The target was a Cyanovirin-N domain-containing protein from Aspergillaceae.

Target sequence: MRFTSTFLILAAAMGAIAAPNAEPVQLEARDERISVDICSGVNLGNCINIGIYTQHQCYNLNGSPVNDNVKSVRIPNGYRCRFWDSTKCNGGGTGDIQAPGNNNINGGSLSSIKCYKN

Starting nanobody, numbered sequentially along the chain: QVQLQESGGGLVQAGGSLRLSCATSTHLSDINEMAWFRQAPGKEREFVAVLDLIAGKTDYANSVKNRFTISRDNAKNTVYLQMNSLKPEDTAVYYCAARRFFGAGYSASEFDNWGQGTQVTVSS

All structures and binding outcomes below were computed, and none was measured.

The first variant was p.Ile54His, in the binder's CDR2, where the isoleucine had rested against target Tyr59. It ranked worse than the starting design. No reliable bound structure emerged, so one can only infer that a polar ring suited the tyrosine less than a branched aliphatic group.

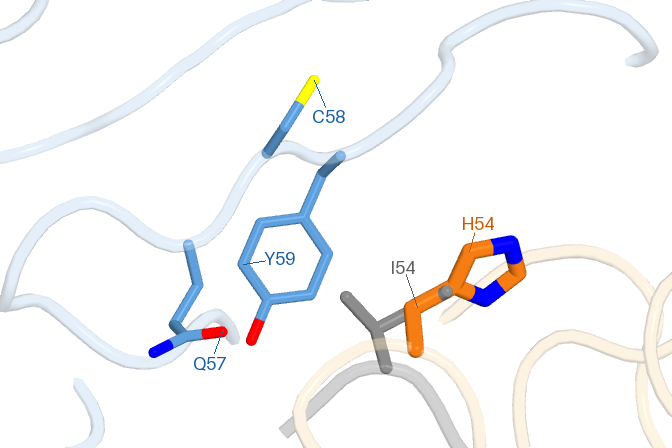
Binder p.Ile54His by target Gln57, Cys58 and Tyr59, with the old side chain in gray, the new one in orange and target residues in blue. In every panel, a dashed line is a polar contact in that particular model; the text follows the consensus of the predictions, so the two can differ.

Next door, p.Ala55Leu replaced a methyl group that lay against target Tyr53 and Gln57. Predicted affinity fell sharply. The binder's placement became uncertain, perhaps because there was little room for a longer side chain.

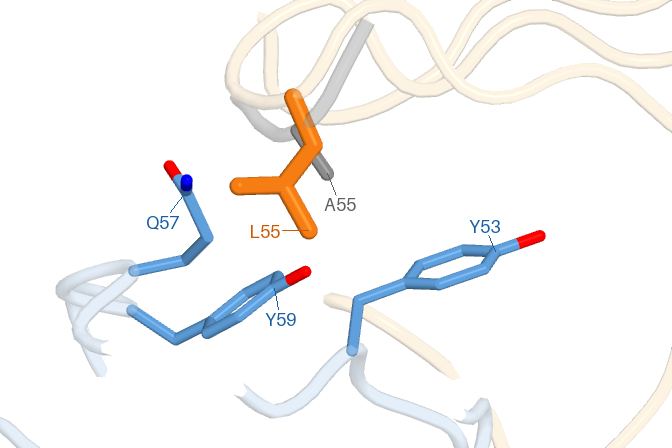
Binder p.Ala55Leu laid onto the earlier design's pose, with target Tyr53, Gln57 and Tyr59.

In CDR3, p.Phe102Glu changed a residue that packed against target Ile52 and Tyr59 and shared a backbone hydrogen bond with Gly51. This variant ranked far worse and gave no convincing complex. Putting a carboxylate on that hydrophobic patch probably cost hydration with little in return.

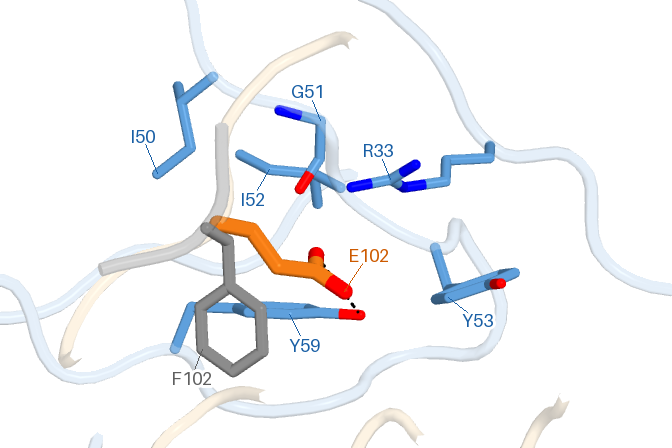
Binder p.Phe102Glu with target Arg33, Ile50, Gly51, Ile52, Tyr53 and Tyr59.

Another variant, p.Ala55Asn, put an amide in place of the methyl touching target Tyr53 and Gln57. Predicted affinity fell steeply, again without a dependable pose. Since both a greasy and a polar replacement had fared badly, size seemed the likelier problem.

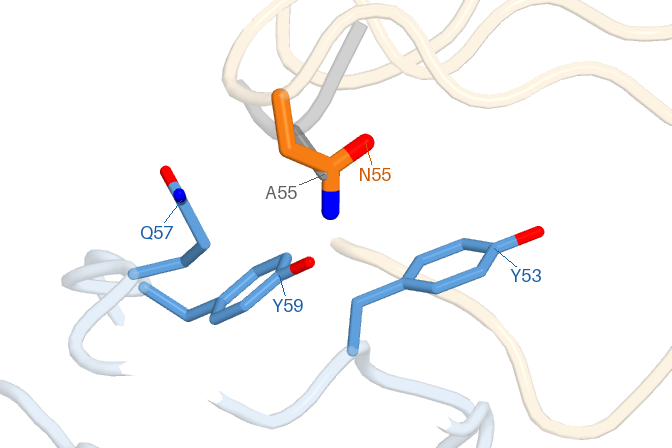
Binder p.Ala55Asn laid onto the earlier design's pose, beside target Tyr53, Gln57 and Tyr59.

Then p.Phe101Gly and p.Ala104Leu were combined in CDR3. Phe101 had covered target Ile48, Ile50 and Ser64, while Ala104 had touched Asn49 and Ile50 and hydrogen-bonded through its backbone to Arg33 and Asn49. The pair ranked much worse, with no trustworthy binding mode. Losing the ring and loosening the loop was a plausible cause, although the two mutations could not be separated.

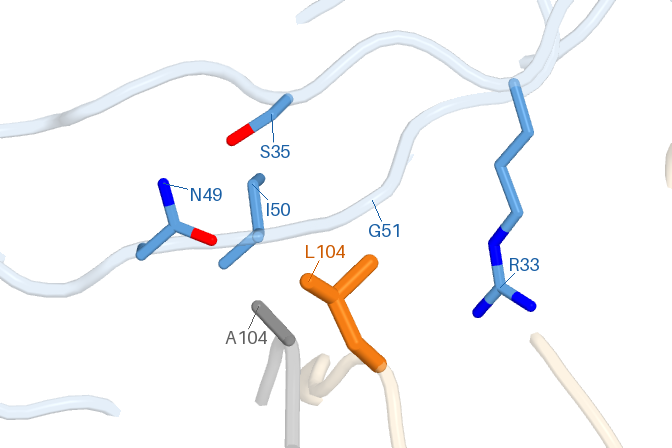
Binder p.Ala104Leu with target Arg33, Ser35, Asn49, Ile50 and Gly51.

The next pair was p.Asp52Trp and p.Gly103Arg. Asp52, in CDR2, had contacted target Tyr53 and Tyr59 and hydrogen-bonded to the latter, and the Gly103 backbone had bonded to target Arg33. Predicted affinity fell a long way, and the model could not place the binder with confidence. Tryptophan may have crowded the tyrosines, or the new arginine may have been repelled by Arg33.

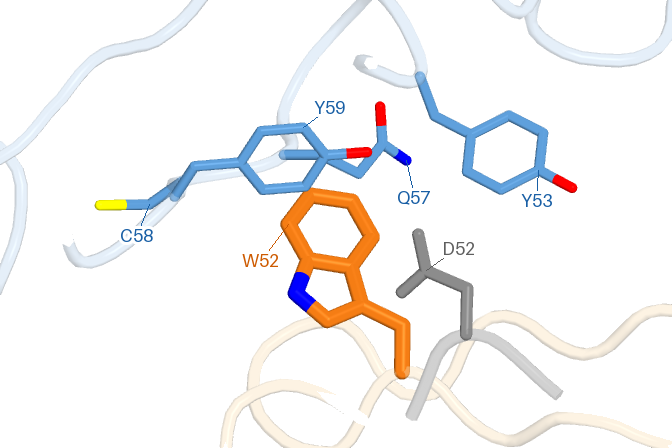
Binder p.Asp52Trp with target Tyr53, Gln57, Cys58 and Tyr59.

With p.Lys57Leu, CDR2 exchanged a lysine that lay against target Asp31 and Tyr53 and formed a salt bridge with the aspartate. The result ranked far worse than the start, which remained the best design so far. Its pose was unresolved, but leucine cannot pair with a carboxylate, suggesting that the salt bridge mattered.

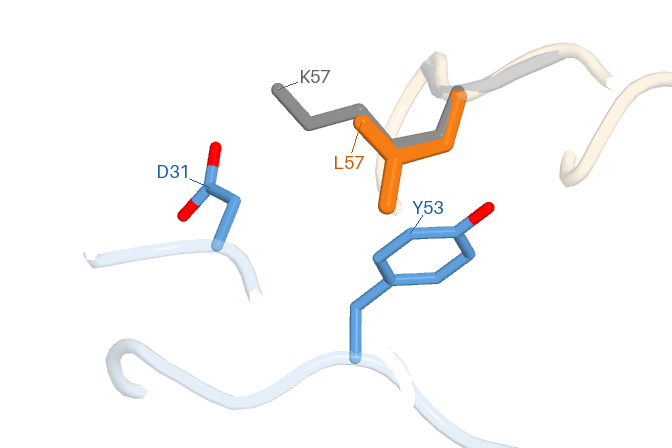
Binder p.Lys57Leu laid onto the earlier design's pose, with target Asp31 and Tyr53.

After that came p.Ile54Val with p.Ala104Trp, altering the isoleucine on target Tyr59 and the alanine on Asn49 and Ile50. Predicted affinity rose, and both mutations were carried forward. Val54 still touched Tyr59. Trp104 retained the backbone bonds to Arg33 and Asn49 and spread across Arg33, Ile34, Ser35, Asn49, Ile50 and Gly51. That wider coverage was a likely contributor, though neither mutation was tested alone.

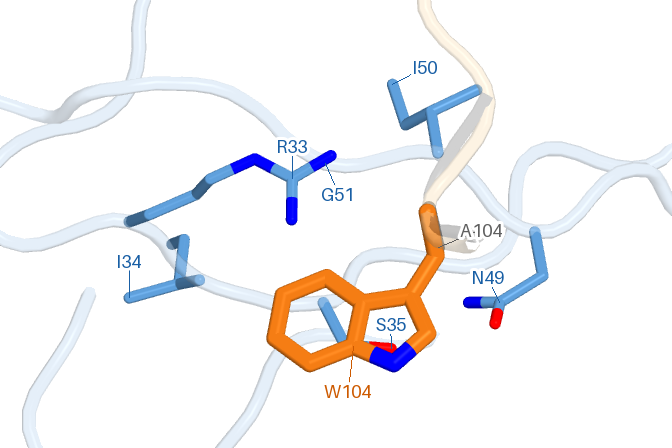
Binder p.Ala104Trp with target Arg33, Ile34, Ser35, Asn49, Ile50 and Gly51.

On this background, p.Phe102Pro replaced a ring that now reached target Ile50, Ile52, Tyr59, Asn60 and Leu61, with its backbone bonded to Gly51. It ranked better and became the best design so far. Proline gave up Asn60 and Leu61 but kept the other contacts, and binder Asn32 gained a hydrogen bond to the Asn60 backbone. Unlike glutamate, proline kept the site nonpolar, and it may also have stiffened the loop in a useful shape.

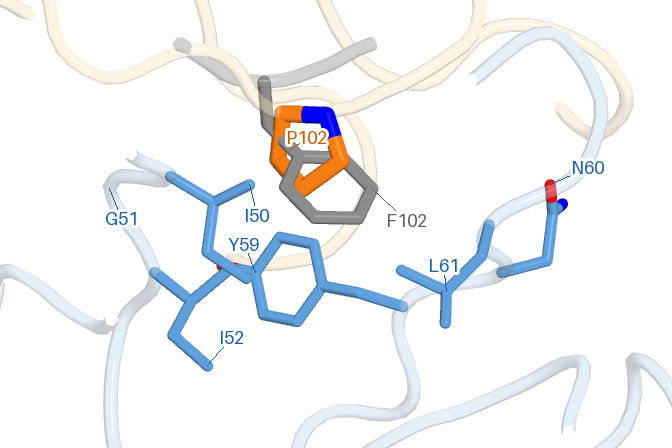
Binder p.Phe102Pro with target Ile50, Gly51, Ile52, Tyr59, Asn60 and Leu61.

The following mutation, p.Arg100Ile, concerned a CDR3 arginine that only grazed target Asn60, Asn62 and Gly63. Predicted affinity rose again, so it was kept. Ile100 merely brushed Asn62, and the backbone bond to target Gly51 passed from Pro102 to Gly103. Such sparse contacts did not explain the gain, though a beta-branched residue might have helped shape the loop.

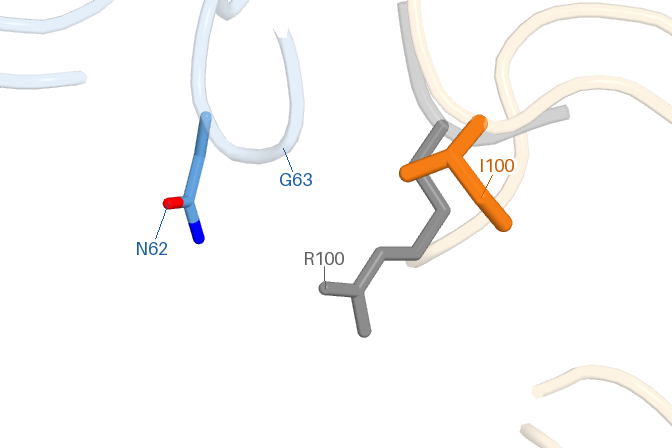
Binder p.Arg100Ile near target Asn62 and Gly63.

Next, p.Phe101Tyr was paired with p.Gly103Leu. Phe101 by then lay on target Ile48, Gly63, Ser64 and Pro65, and the Gly103 backbone bonded to Arg33 and Gly51. This combination ranked better and took over as the best design so far. Tyr101 touched the same residues as before, while Leu103 held the bond to Arg33 and lost the one to Gly51. The contacts offered no clear reason, and neither mutation could be credited separately.

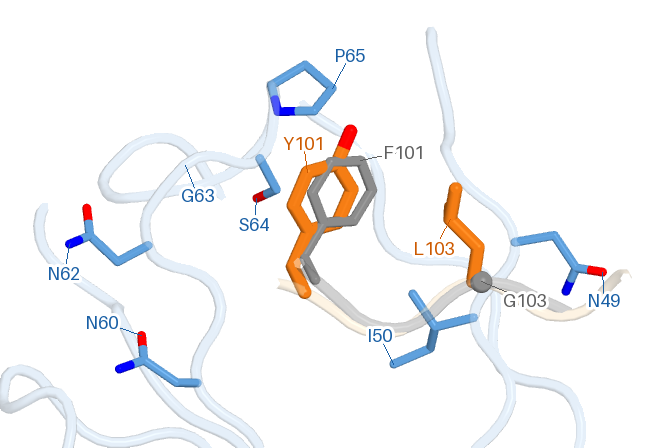
Binder p.Phe101Tyr and p.Gly103Leu with target Asn49, Ile50, Asn60, Asn62, Gly63, Ser64 and Pro65.

The variant p.Leu103Lys swapped a residue whose contact with target Arg33 ran through its backbone. Predicted affinity fell, and leucine stayed. Lysine preserved that bond and Pro102 regained its bond to Gly51, but binder Asn32 no longer packed against target Tyr59. A positive charge near Arg33 may have been unwelcome, or the loop may have settled differently.

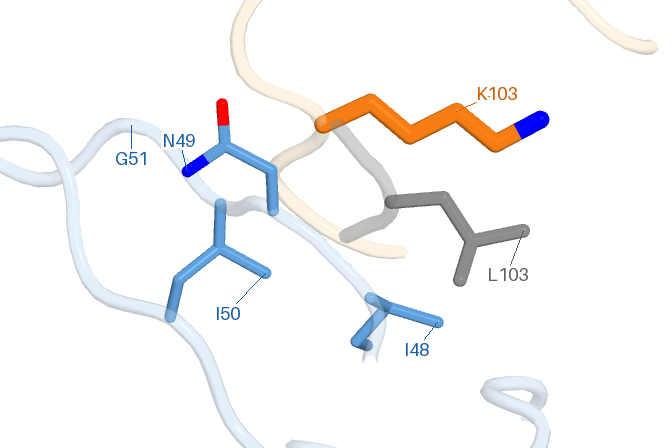
Binder p.Leu103Lys with target Ile48, Asn49, Ile50 and Gly51.

In CDR1, p.Asn32Arg lengthened the side chain resting on target Tyr59. It ranked far worse than the best design so far. Arg32 still touched Tyr59 and Pro102 bonded to Gly51, but the binder shifted, and Asp52 lost its packing on both tyrosines and its hydrogen bond to Tyr59. The long arginine probably displaced CDR2 from its seat.

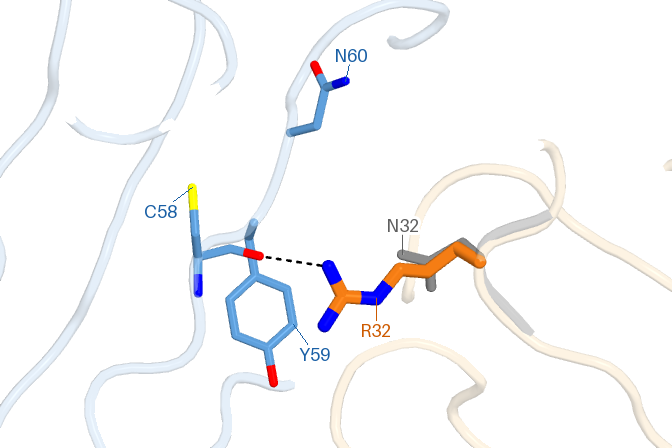
Binder p.Asn32Arg with target Cys58, Tyr59 and Asn60, the old binder laid onto the new pose.

Another variant joined p.Ile100Leu and p.Tyr101Ile. Ile100 had skimmed target Asn60, Asn62 and Gly63, and Tyr101 had covered Ile48, Gly63, Ser64 and Pro65. Predicted affinity fell, so neither was adopted. Leu100 made no lasting contact, and Ile101 reached only Gly63 and Ser64. Pro102 bonded to Gly51 but left Ile50, and Asn32 left Tyr59. Thinner packing could account for the decline, though each mutation's share was unknown.

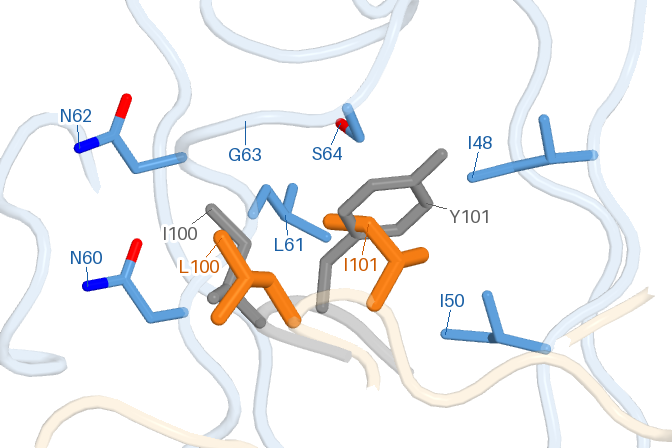
Binder p.Tyr101Ile and p.Ile100Leu with target Ile48, Ile50, Asn60, Leu61, Asn62, Gly63 and Ser64.

With p.Leu103Tyr, an aromatic ring replaced the leucine whose backbone bonded to target Arg33. The variant ranked much worse. Tyr103 kept that bond and reached Pro65, while Tyr101 traded Gly63 for Ile50, Pro102 bonded to Gly51, and Asn32 lost Tyr59. As with lysine, the Asn32 contact went missing, so a side chain longer than leucine may have unsettled its neighbors.

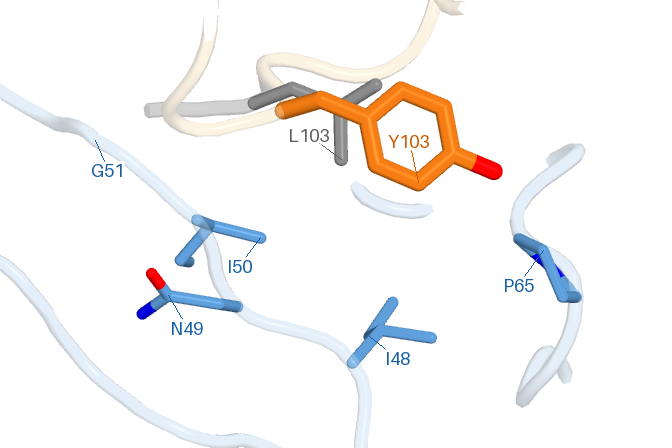
Binder p.Leu103Tyr with target Ile48, Asn49, Ile50, Gly51 and Pro65.

The best design overall carried p.Ile54Val, p.Arg100Ile, p.Phe101Tyr, p.Phe102Pro, p.Gly103Leu and p.Ala104Trp. It ranked far better than the start and had a confidently predicted interface.

Final sequence: QVQLQESGGGLVQAGGSLRLSCATSTHLSDINEMAWFRQAPGKEREFVAVLDLVAGKTDYANSVKNRFTISRDNAKNTVYLQMNSLKPEDTAVYYCAARIYPLWGYSASEFDNWGQGTQVTVSS

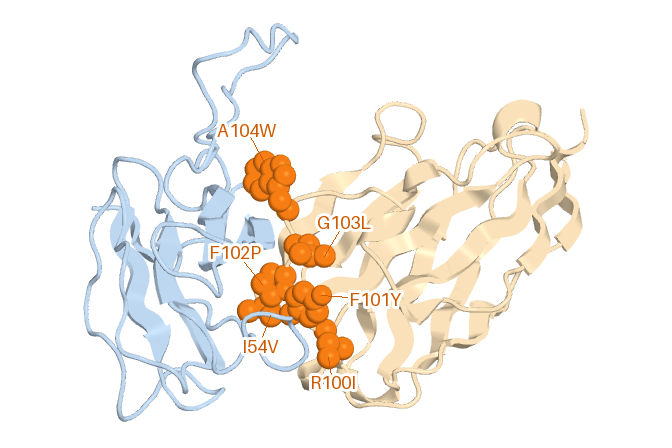
The whole final complex, with the target in pale blue, the binder in pale orange and side chains that differ from the start as orange spheres.

Around target Tyr53, Gln57 and Tyr59, the predictions favored compact binder side chains: Asn32, a hydrogen-bonding Asp52, an aliphatic Val54 and a very small Ala55. They also favored keeping Lys57 paired with target Asp31.

In CDR3, they favored an aromatic residue at 101 over target Ile48 and the Gly63 to Pro65 loop, and a nonpolar proline at 102 against Ile50, Ile52 and Tyr59. Isoleucine at 100 and leucine at 103 belonged to the preferred loop despite little side-chain contact. The broad Trp104 lay across the segments from target Arg33 to Ser35 and Asn49 to Gly51. Backbone bonds from 103 and 104 to Arg33, and from 104 to Asn49, persisted throughout the improvements. Tyr106 also engaged Arg33, and Arg99 sat near its like charge, but neither was varied.

The predictions argued against extra bulk at binder positions 32 and 55, histidine at 54, losing the charge at 57, an acid at 102, and lysine or tyrosine at 103. Less certainly, because the mutations came in pairs, they disfavored tryptophan at 52 and removing the ring at 101.